The target is an Abi family protein from Bacteroidaceae: MNSMKKAYTIDQQIARLKSNGMTFDDEEKAKEILLDVGYYRLGFYSFPYEIKFPCLEHRDHQLKPGTTFKSVYDLYEFDTRLRRLLLNALDRIEVNIRTKLIYNISLKYIDDPCWFVNRKYVASKFVNDFEEQVYAVMRKNPIIQRHHANHPGIYAPAWKTIEFMTIGNIILHYMIR

The starting design is a 77-residue minibinder: MSFFSELLEKYSEDELIDMLQWALFSLFFEKFFGYDIDDDDDDDEIFSKISSSEFSFLYDLGRPIATKIIESFLKSQ

The predicted pose of the binder on its target:
């Protein structure tokens, strides 16, 4: 059976949000926002307020008590304003983000220094391609060469290899499962 | 910075950290998983692109970053 996104009138959208537990201070303003932003786009910003958050399986869309349309819209507006700000500063922020990503990943898998090739954590397709697409370039680095001189046949640990990955490679390597 | 100063009149520090954590997740998800916030996609379809473990990793990753940003702003006042 093909599942298609249903078209709902604005009144039907309000009724669905109320049935999920959302409250409204100003329904006419909410209707204007729904027309401007879109029902499903606001759904992305409703998820943090779902009772089952952060569970993605079998979502019933039921919201925590006290969730208002305004709180969801305010989160959407916050994200929008932040993105405009970040467009002007992204290059300067990238180094900080990389450092924090490396730190958090290293802490999460502190007991598994080669987590990036462990199929328990990383998708098999990415592990299969890792040597040629990612690690081969690193083998030219003197720090990595010293590791292999001392430990033949064993990849250098994550705290050495992650320093040479882009933010995109770090995320895709870890999150392709 | 007037962005965070104005928001501190409306929201507690913890609320701002929560909002920033979600915004960082949104940015990471769009940049690295092909989520396009400009499309009017169904949120169920959007979240079908990511597993629960991938979601938790990206979402949790943003918490220390968000905390550091808000703390740094508060100390600069």
């Amino acid at each position: 059976m093909n599942s298609m996104k249903k078209a709902y009138t604005i009144d039907q959208q309000i009724a669905r949000l109320k049935s999920n537990g959302m409250t409204f201070d100003d329904e006419e303003k909410a209707k204007e926002i729904l027309l401007d932003v879109g029902y499903y786009r606001l759904g992305f910003y409703s998820f943090p307020y779902e009772i089952k958050f952060p569970c993605l399986e079998h979502r019933d869309h039921q919201l925590k008590p006290g969730t208002t349309f305004k709180s969801v819209y305010d989160l959407y507006e916050f994200d929008t304003r932040l993105r405009r700000l970040l467009l002007n500063a992204l290059d300067r922020i990238e180094v900080n983000i990389r450092t924090k990503l490396i730190y958090n990943i290293s802490l999460k898998y502190i007991d598994d220094p080669c987590w990036f090739v462990n199929r328990k954590y990383v998708a098999s397709k990415f592990v299969n391609d890792f040597e040629e697409q990612v690690y081969a370039v690193m083998r030219k680095n003197p720090i990595i060469q010293r590791h292999h001189a001392n430990h033949p046949g064993i990849y250098a640990p994550a705290w050495k290899t992650i320093e040479f990955m882009t933010i995109g490679n770090i995320i895709l390597h870890y999150m392709i499962r | 910075m007037s962005f965070f100063s104005e928001l501190l009149e409306k929201y507690s520090e913890d609320e701002l950290i929560d909002m920033l954590q979600w915004a960082l997740f949104s940015l990471f998800f769009e940049k690295f998983f092909g989520y396009d916030i400009d499309d009017d996609d169904d949120d169920d379809e959007i979240f079908s692109k990511i597993s629960s473990s991938e979601f938790s990793f990206l979402y949790d990753l943003g918490r220390p970053i968000a905390t550091k940003i808000i703390e740094s702003f508060l100390k600069s006042q």

The site combines aromatic and charged surfaces. Binder helix 2 lies across target Phe44, Phe78, Asp79 and Arg83, and helix 1 also meets target Phe78. An acidic binder loop and helix 3 approach target Tyr40 and Arg59, while helix 4 covers target Phe53 and Leu56. All structures and binding outcomes here are computed predictions, not experimental measurements. Each candidate is made from, and compared with, the best design so far, called the incumbent.

Candidate 1 carries Ile37Gln, Asp43Tyr and Ile50Phe, and is predicted to bind more weakly than the start. Binder Tyr43 rests against target Arg41 and Phe44 but gives up the aspartate's salt bridge to target Arg59. The other two positions had only marginal contacts, so the lost bridge is a plausible cause, though not an isolated one.

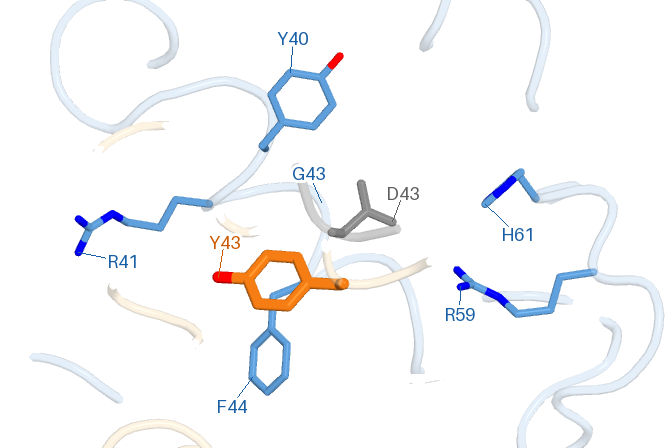
Asp43Tyr, with the old side chain gray, the new one orange, and target residues including Arg41, Phe44 and Arg59 blue. These views use one predicted model apiece and draw its polar contacts as dashes; a bond that most other predictions lack is treated as absent in the text.

Candidate 2 combines Met1Tyr, Ile37Asp and Phe55Gly, and is predicted to bind far more weakly. No reliable pose emerges, so its contacts are unknown. In the incumbent, binder Phe55 nestles among target Phe47, Phe53, Pro54 and Leu56. Glycine removes that ring and favors helices poorly, making it the likeliest culprit.

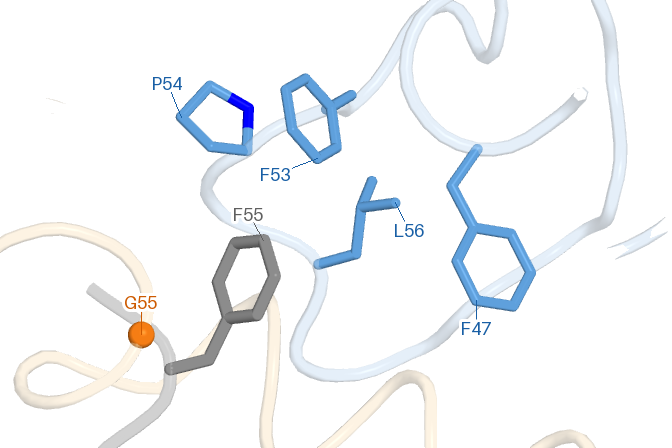
Phe55Gly beside target Phe47, Phe53, Pro54 and Leu56.

Candidate 3, with Asp42Trp alone, is predicted to bind more tightly and becomes the incumbent. This binder loop position trades contact with target Tyr40 for target Phe44, a suitable partner for an indole ring. Binder Asp43 also leaves target Gly43 and the like-charged Glu50, so both aromatic packing and reduced repulsion may contribute.

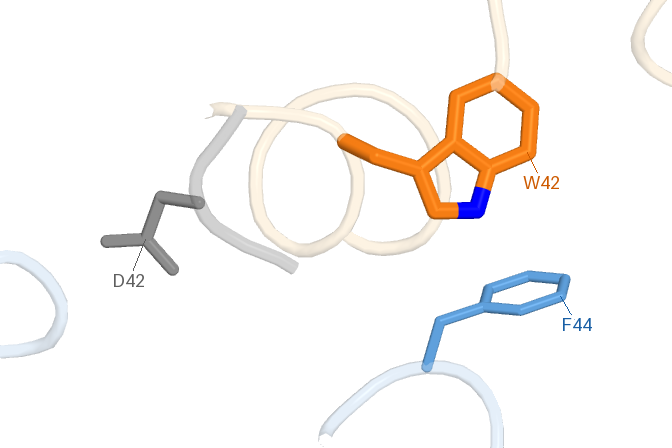
Asp42Trp near target Phe44, with the old binder overlaid on the new pose.

Candidate 4 adds Leu27Lys, Phe28Leu and Asp38Glu, and predicted binding weakens. Binder Phe28 reached target Ile93 and Ile97, whereas the smaller leucine reaches only Ile97. Binder Lys27 brings a positive charge near target Arg83 and Leu90. Binder Glu38 gains a backbone hydrogen bond to target Arg41, but its two neighbors lose theirs. Any of these costs could matter.

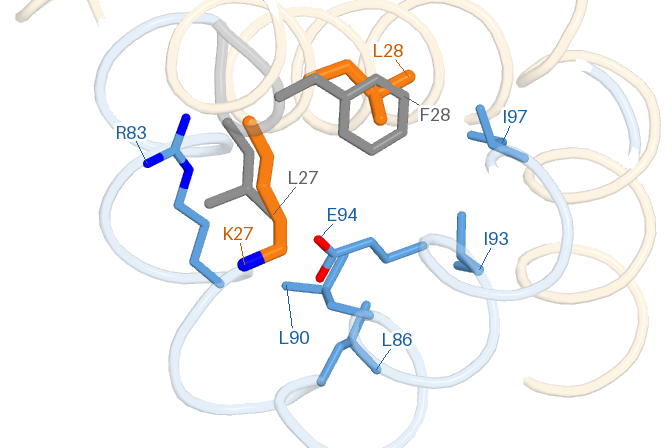
Leu27Lys and Phe28Leu with target Arg83, Leu90, Ile93 and Ile97.

With Lys10Leu, Ala23Met and Ser26Leu, candidate 5 is expected to bind more weakly. Binder Lys10 formed a salt bridge with target Asp74, and binder Ser26 hydrogen-bonded to target Asp79 and Arg83. Leucine can do neither. New packing, of binder Met23 against target Leu82 and binder Leu26 against target Tyr45, apparently fails to compensate.

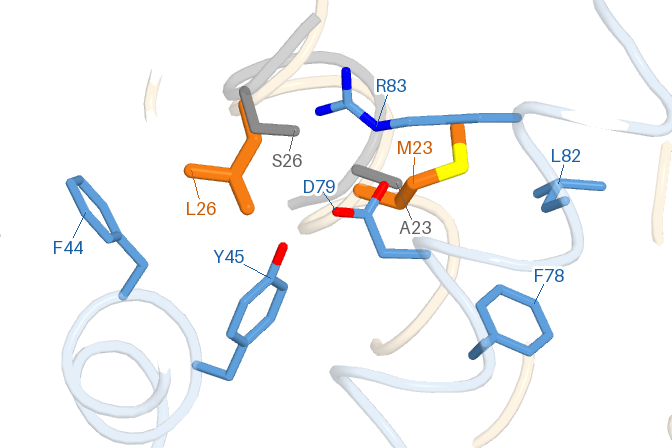
Ala23Met and Ser26Leu among target Tyr45, Asp79, Leu82 and Arg83.

Candidate 6 introduces Trp42Asp, Asp43Ser and Ser52Gln, and is predicted to bind more tightly. Binder Ser43 hydrogen-bonds to target Arg59, and binder Gln52, longer than the serine it replaces, bonds to the backbone of target Pro54 and Leu56. The restored binder Asp42 returns to target Tyr40. Credit cannot be divided among the mutations, and all three pass into the new incumbent.

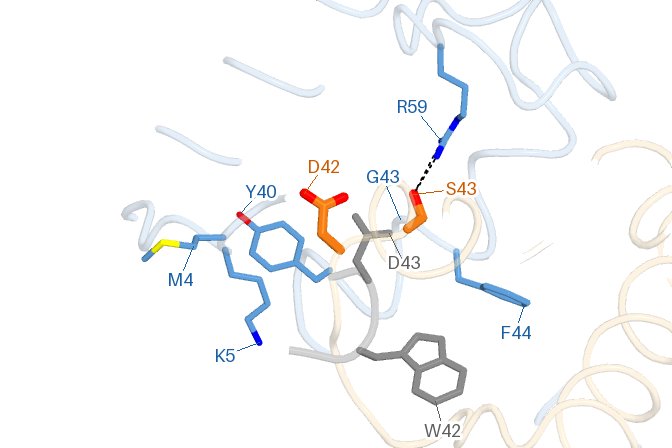
Asp43Ser and Trp42Asp near target Tyr40, Phe44 and Arg59.

Candidate 7 makes the single mutation Ser43Lys and is modelled as binding more weakly. Lysine lies against target Phe44, and the hydrogen bond to target Arg59 disappears, as does the salt bridge from binder Asp40 to target Lys5. As with the earlier tyrosine, a large side chain seems a poor substitute for a short one that engages the arginine.

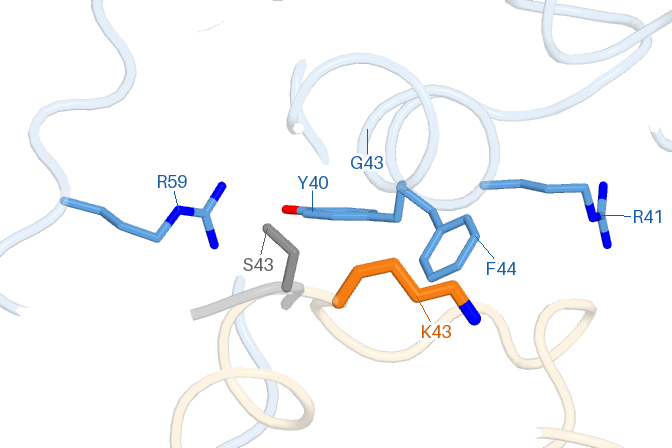
Ser43Lys beside target Phe44 and Arg59.

Leu27Asp, Asp41Pro and Glu45Asp give candidate 8, whose predicted binding is weaker. Binder Pro41 gains packing against target Lys5 and Tyr40, and binder Asp45 pairs with target Arg59. Binder position 27, however, loses its hydrophobic contact with target Leu90. Both charged replacements there have accompanied setbacks, although neither was tested alone.

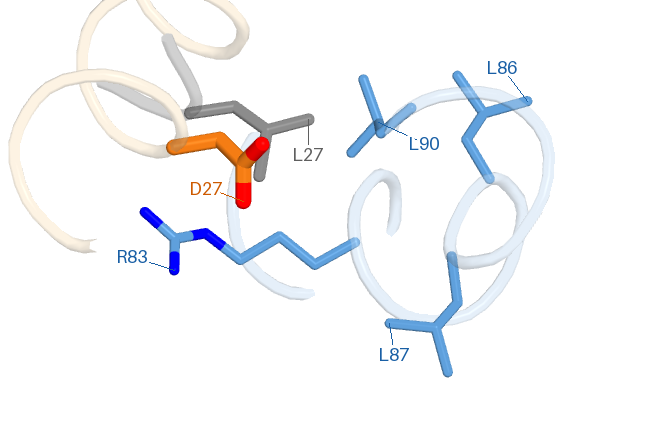
Leu27Asp with target Arg83, Leu86, Leu87 and Leu90.

Candidate 9, bearing Phe28Val, Glu45Arg and Phe47Met, is also predicted to bind more weakly. Binder Val28 no longer reaches target Ile97, and binder Met47 keeps the phenylalanine's hydrophobic partners but loses target Arg59. Binder Arg45 finds no lasting partner. Reduced packing after the removal of two rings is a reasonable explanation.

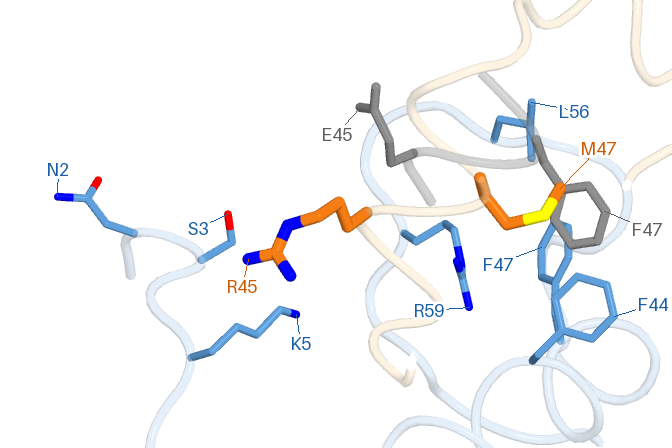
Phe47Met and Glu45Arg near target Ser3, Phe44, Phe47, Leu56 and Arg59.

Candidate 10 contains Phe4Glu, Met19His and Phe33Trp, and its computed binding is much weaker. Binder position 4 loses target Phe78, and position 33 loses target Met175. Binder His19 retains target Leu75 and Phe78 but not Asp74, and the pose shifts. Increased polarity around the target's Phe78 ring may be partly responsible.

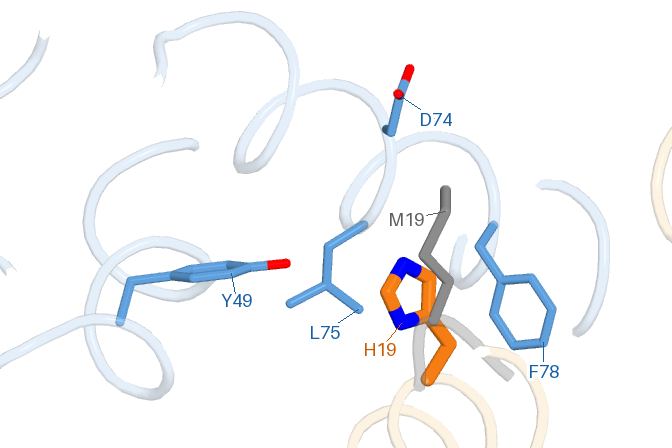
Met19His beside target Asp74, Leu75 and Phe78.

Candidate 11 brings together Phe3Leu, Met19Tyr and Glu30Ala, and is predicted to bind far more weakly. Binder Tyr19 preserves the methionine's contacts and adds a hydrogen bond to the backbone of target Ser71. Meanwhile, binder Leu3 loses target Glu77, and binder Ala30 cannot form the salt bridge to target Arg83. These losses may dominate, though the tyrosine's bulk could also hurt.

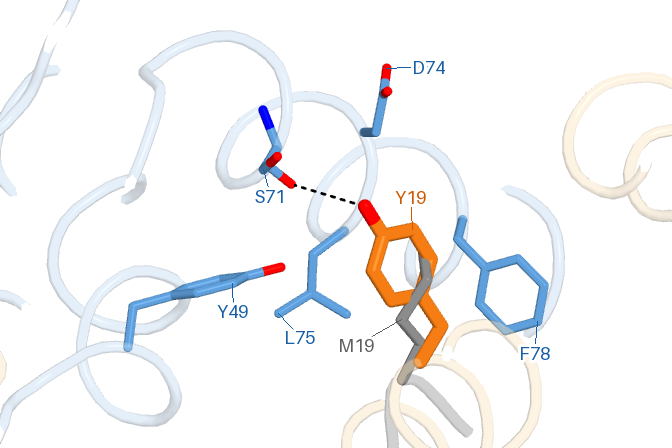
Met19Tyr with target Ser71, Asp74, Leu75 and Phe78.

Candidate 12 tests Ala23Met by itself, and predicted binding weakens sharply. The alanine fitted against target Phe78 and Asp79; methionine touches target Tyr45, Leu75 and Asp79. The pose shifts, and binder Leu7 loses target Phe78. There seems to be too little room for a long side chain, which may also have affected candidate 5.

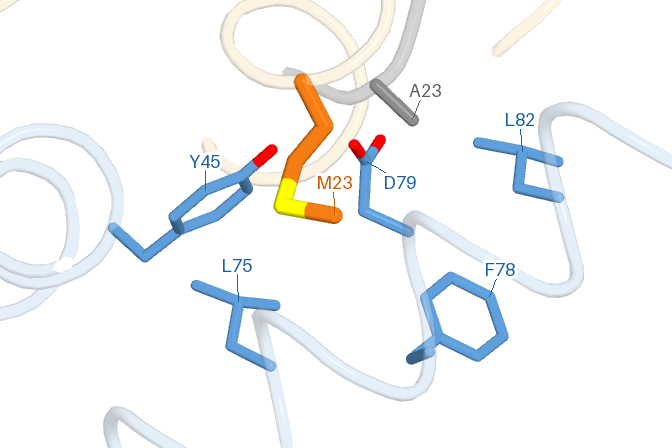
Ala23Met among target Tyr45, Leu75, Phe78 and Asp79.

With Asp39Thr, Phe47Trp and Leu61Ile, candidate 13 is expected to bind much more weakly. Binder Trp47 keeps the same partners as the phenylalanine, binder Ile61 loses target Ile97, and binder Thr39 gives up a glancing contact with target Arg41. Some packing near target Asp74 also goes, but the contacts do not clearly explain so large a decline.

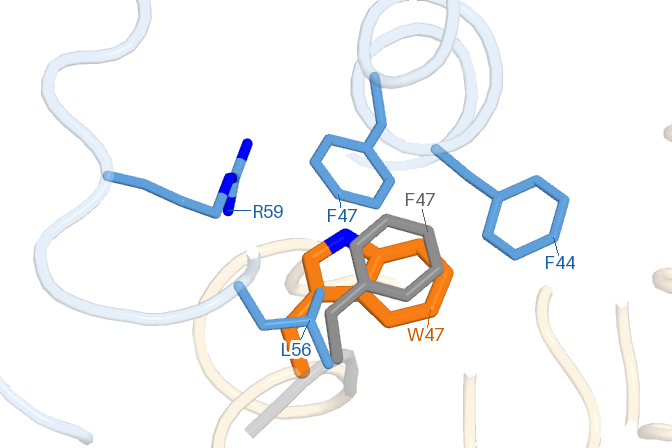
Phe47Trp beside target Phe44, Phe47, Leu56 and Arg59.

Candidate 14 has only Phe3Glu and is predicted to bind more weakly. Glutamate forms a salt bridge with target Arg81 but surrenders the ring's packing against target Glu77 and Phe78. An ion pair here appears to be worth less than broad aromatic contact.

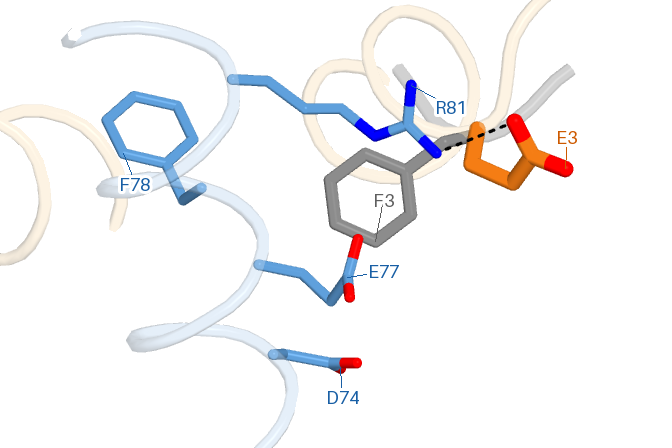
Phe3Glu near target Glu77, Phe78 and Arg81.

Candidate 15 carries Ser26Ala, Gln52Lys and Ser53Glu, and is modelled as binding more weakly. Binder Ala26 still touches target Phe44 but has no hydroxyl for target Asp79 and Arg83. Binder Lys52 loses the bonds to the backbone of target Pro54 and Leu56, and binder Glu53 makes no stable contact. The missing hydrogen bonds are the likely cost.

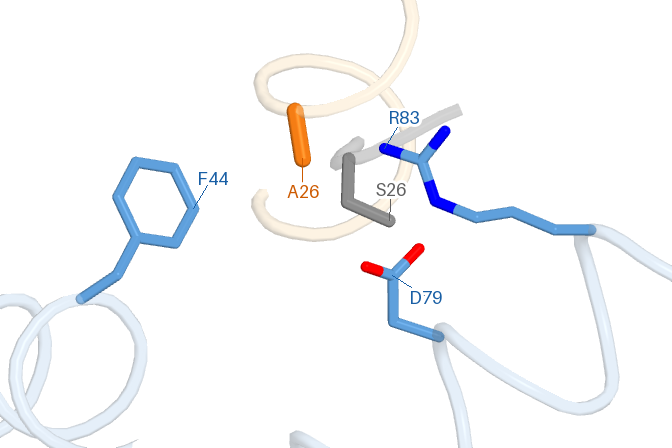
Ser26Ala with target Phe44, Asp79 and Arg83.

The best design overall is candidate 6, which differs from the start only by Asp43Ser and Ser52Gln and is predicted to bind more tightly, with a confidently modelled interface: MSFFSELLEKYSEDELIDMLQWALFSLFFEKFFGYDIDDDDDSDEIFSKISQSEFSFLYDLGRPIATKIIESFLKSQ

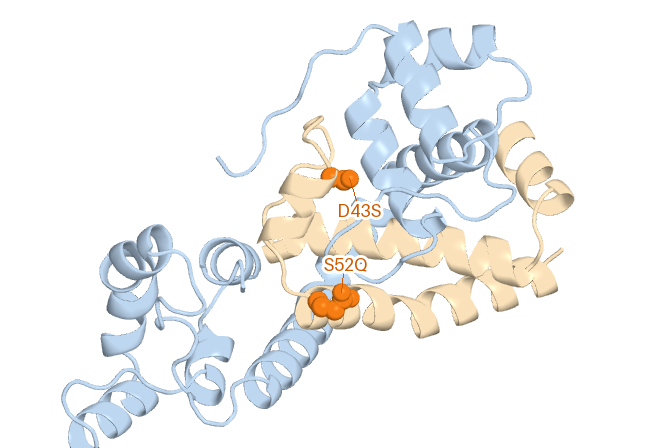
The final complex, with the target pale blue, the binder pale orange, and the Asp43Ser and Ser52Gln side chains as orange spheres.

The predictions favor a binder that covers this target's hydrophobic patches. Binder Phe3, Phe4 and Met19 gather around target Phe78, with a small alanine at position 23. Binder Trp22, never varied, joins binder Phe47 and Phe55 over the target surface formed by Phe44, Phe47, Phe53 and Leu56. Binder Leu27 meets target Leu90, while binder Phe28 and Leu61 meet target Ile97.

The favored polar contacts link binder Ser26 to target Asp79 and Arg83, binder Glu30 to target Arg83, and binder Lys10 to target Asp74. A short hydrogen-bonding side chain at binder position 43 suits target Arg59, and glutamine at position 52 reaches the target's loop backbone.

Single mutations argue most directly against methionine at binder position 23, glutamate at 3 and lysine at 43. Combined mutations suggest, less certainly, avoiding charge at 27, replacement of the interface phenylalanines, and loss of these polar pairs, even when new contacts appear in exchange.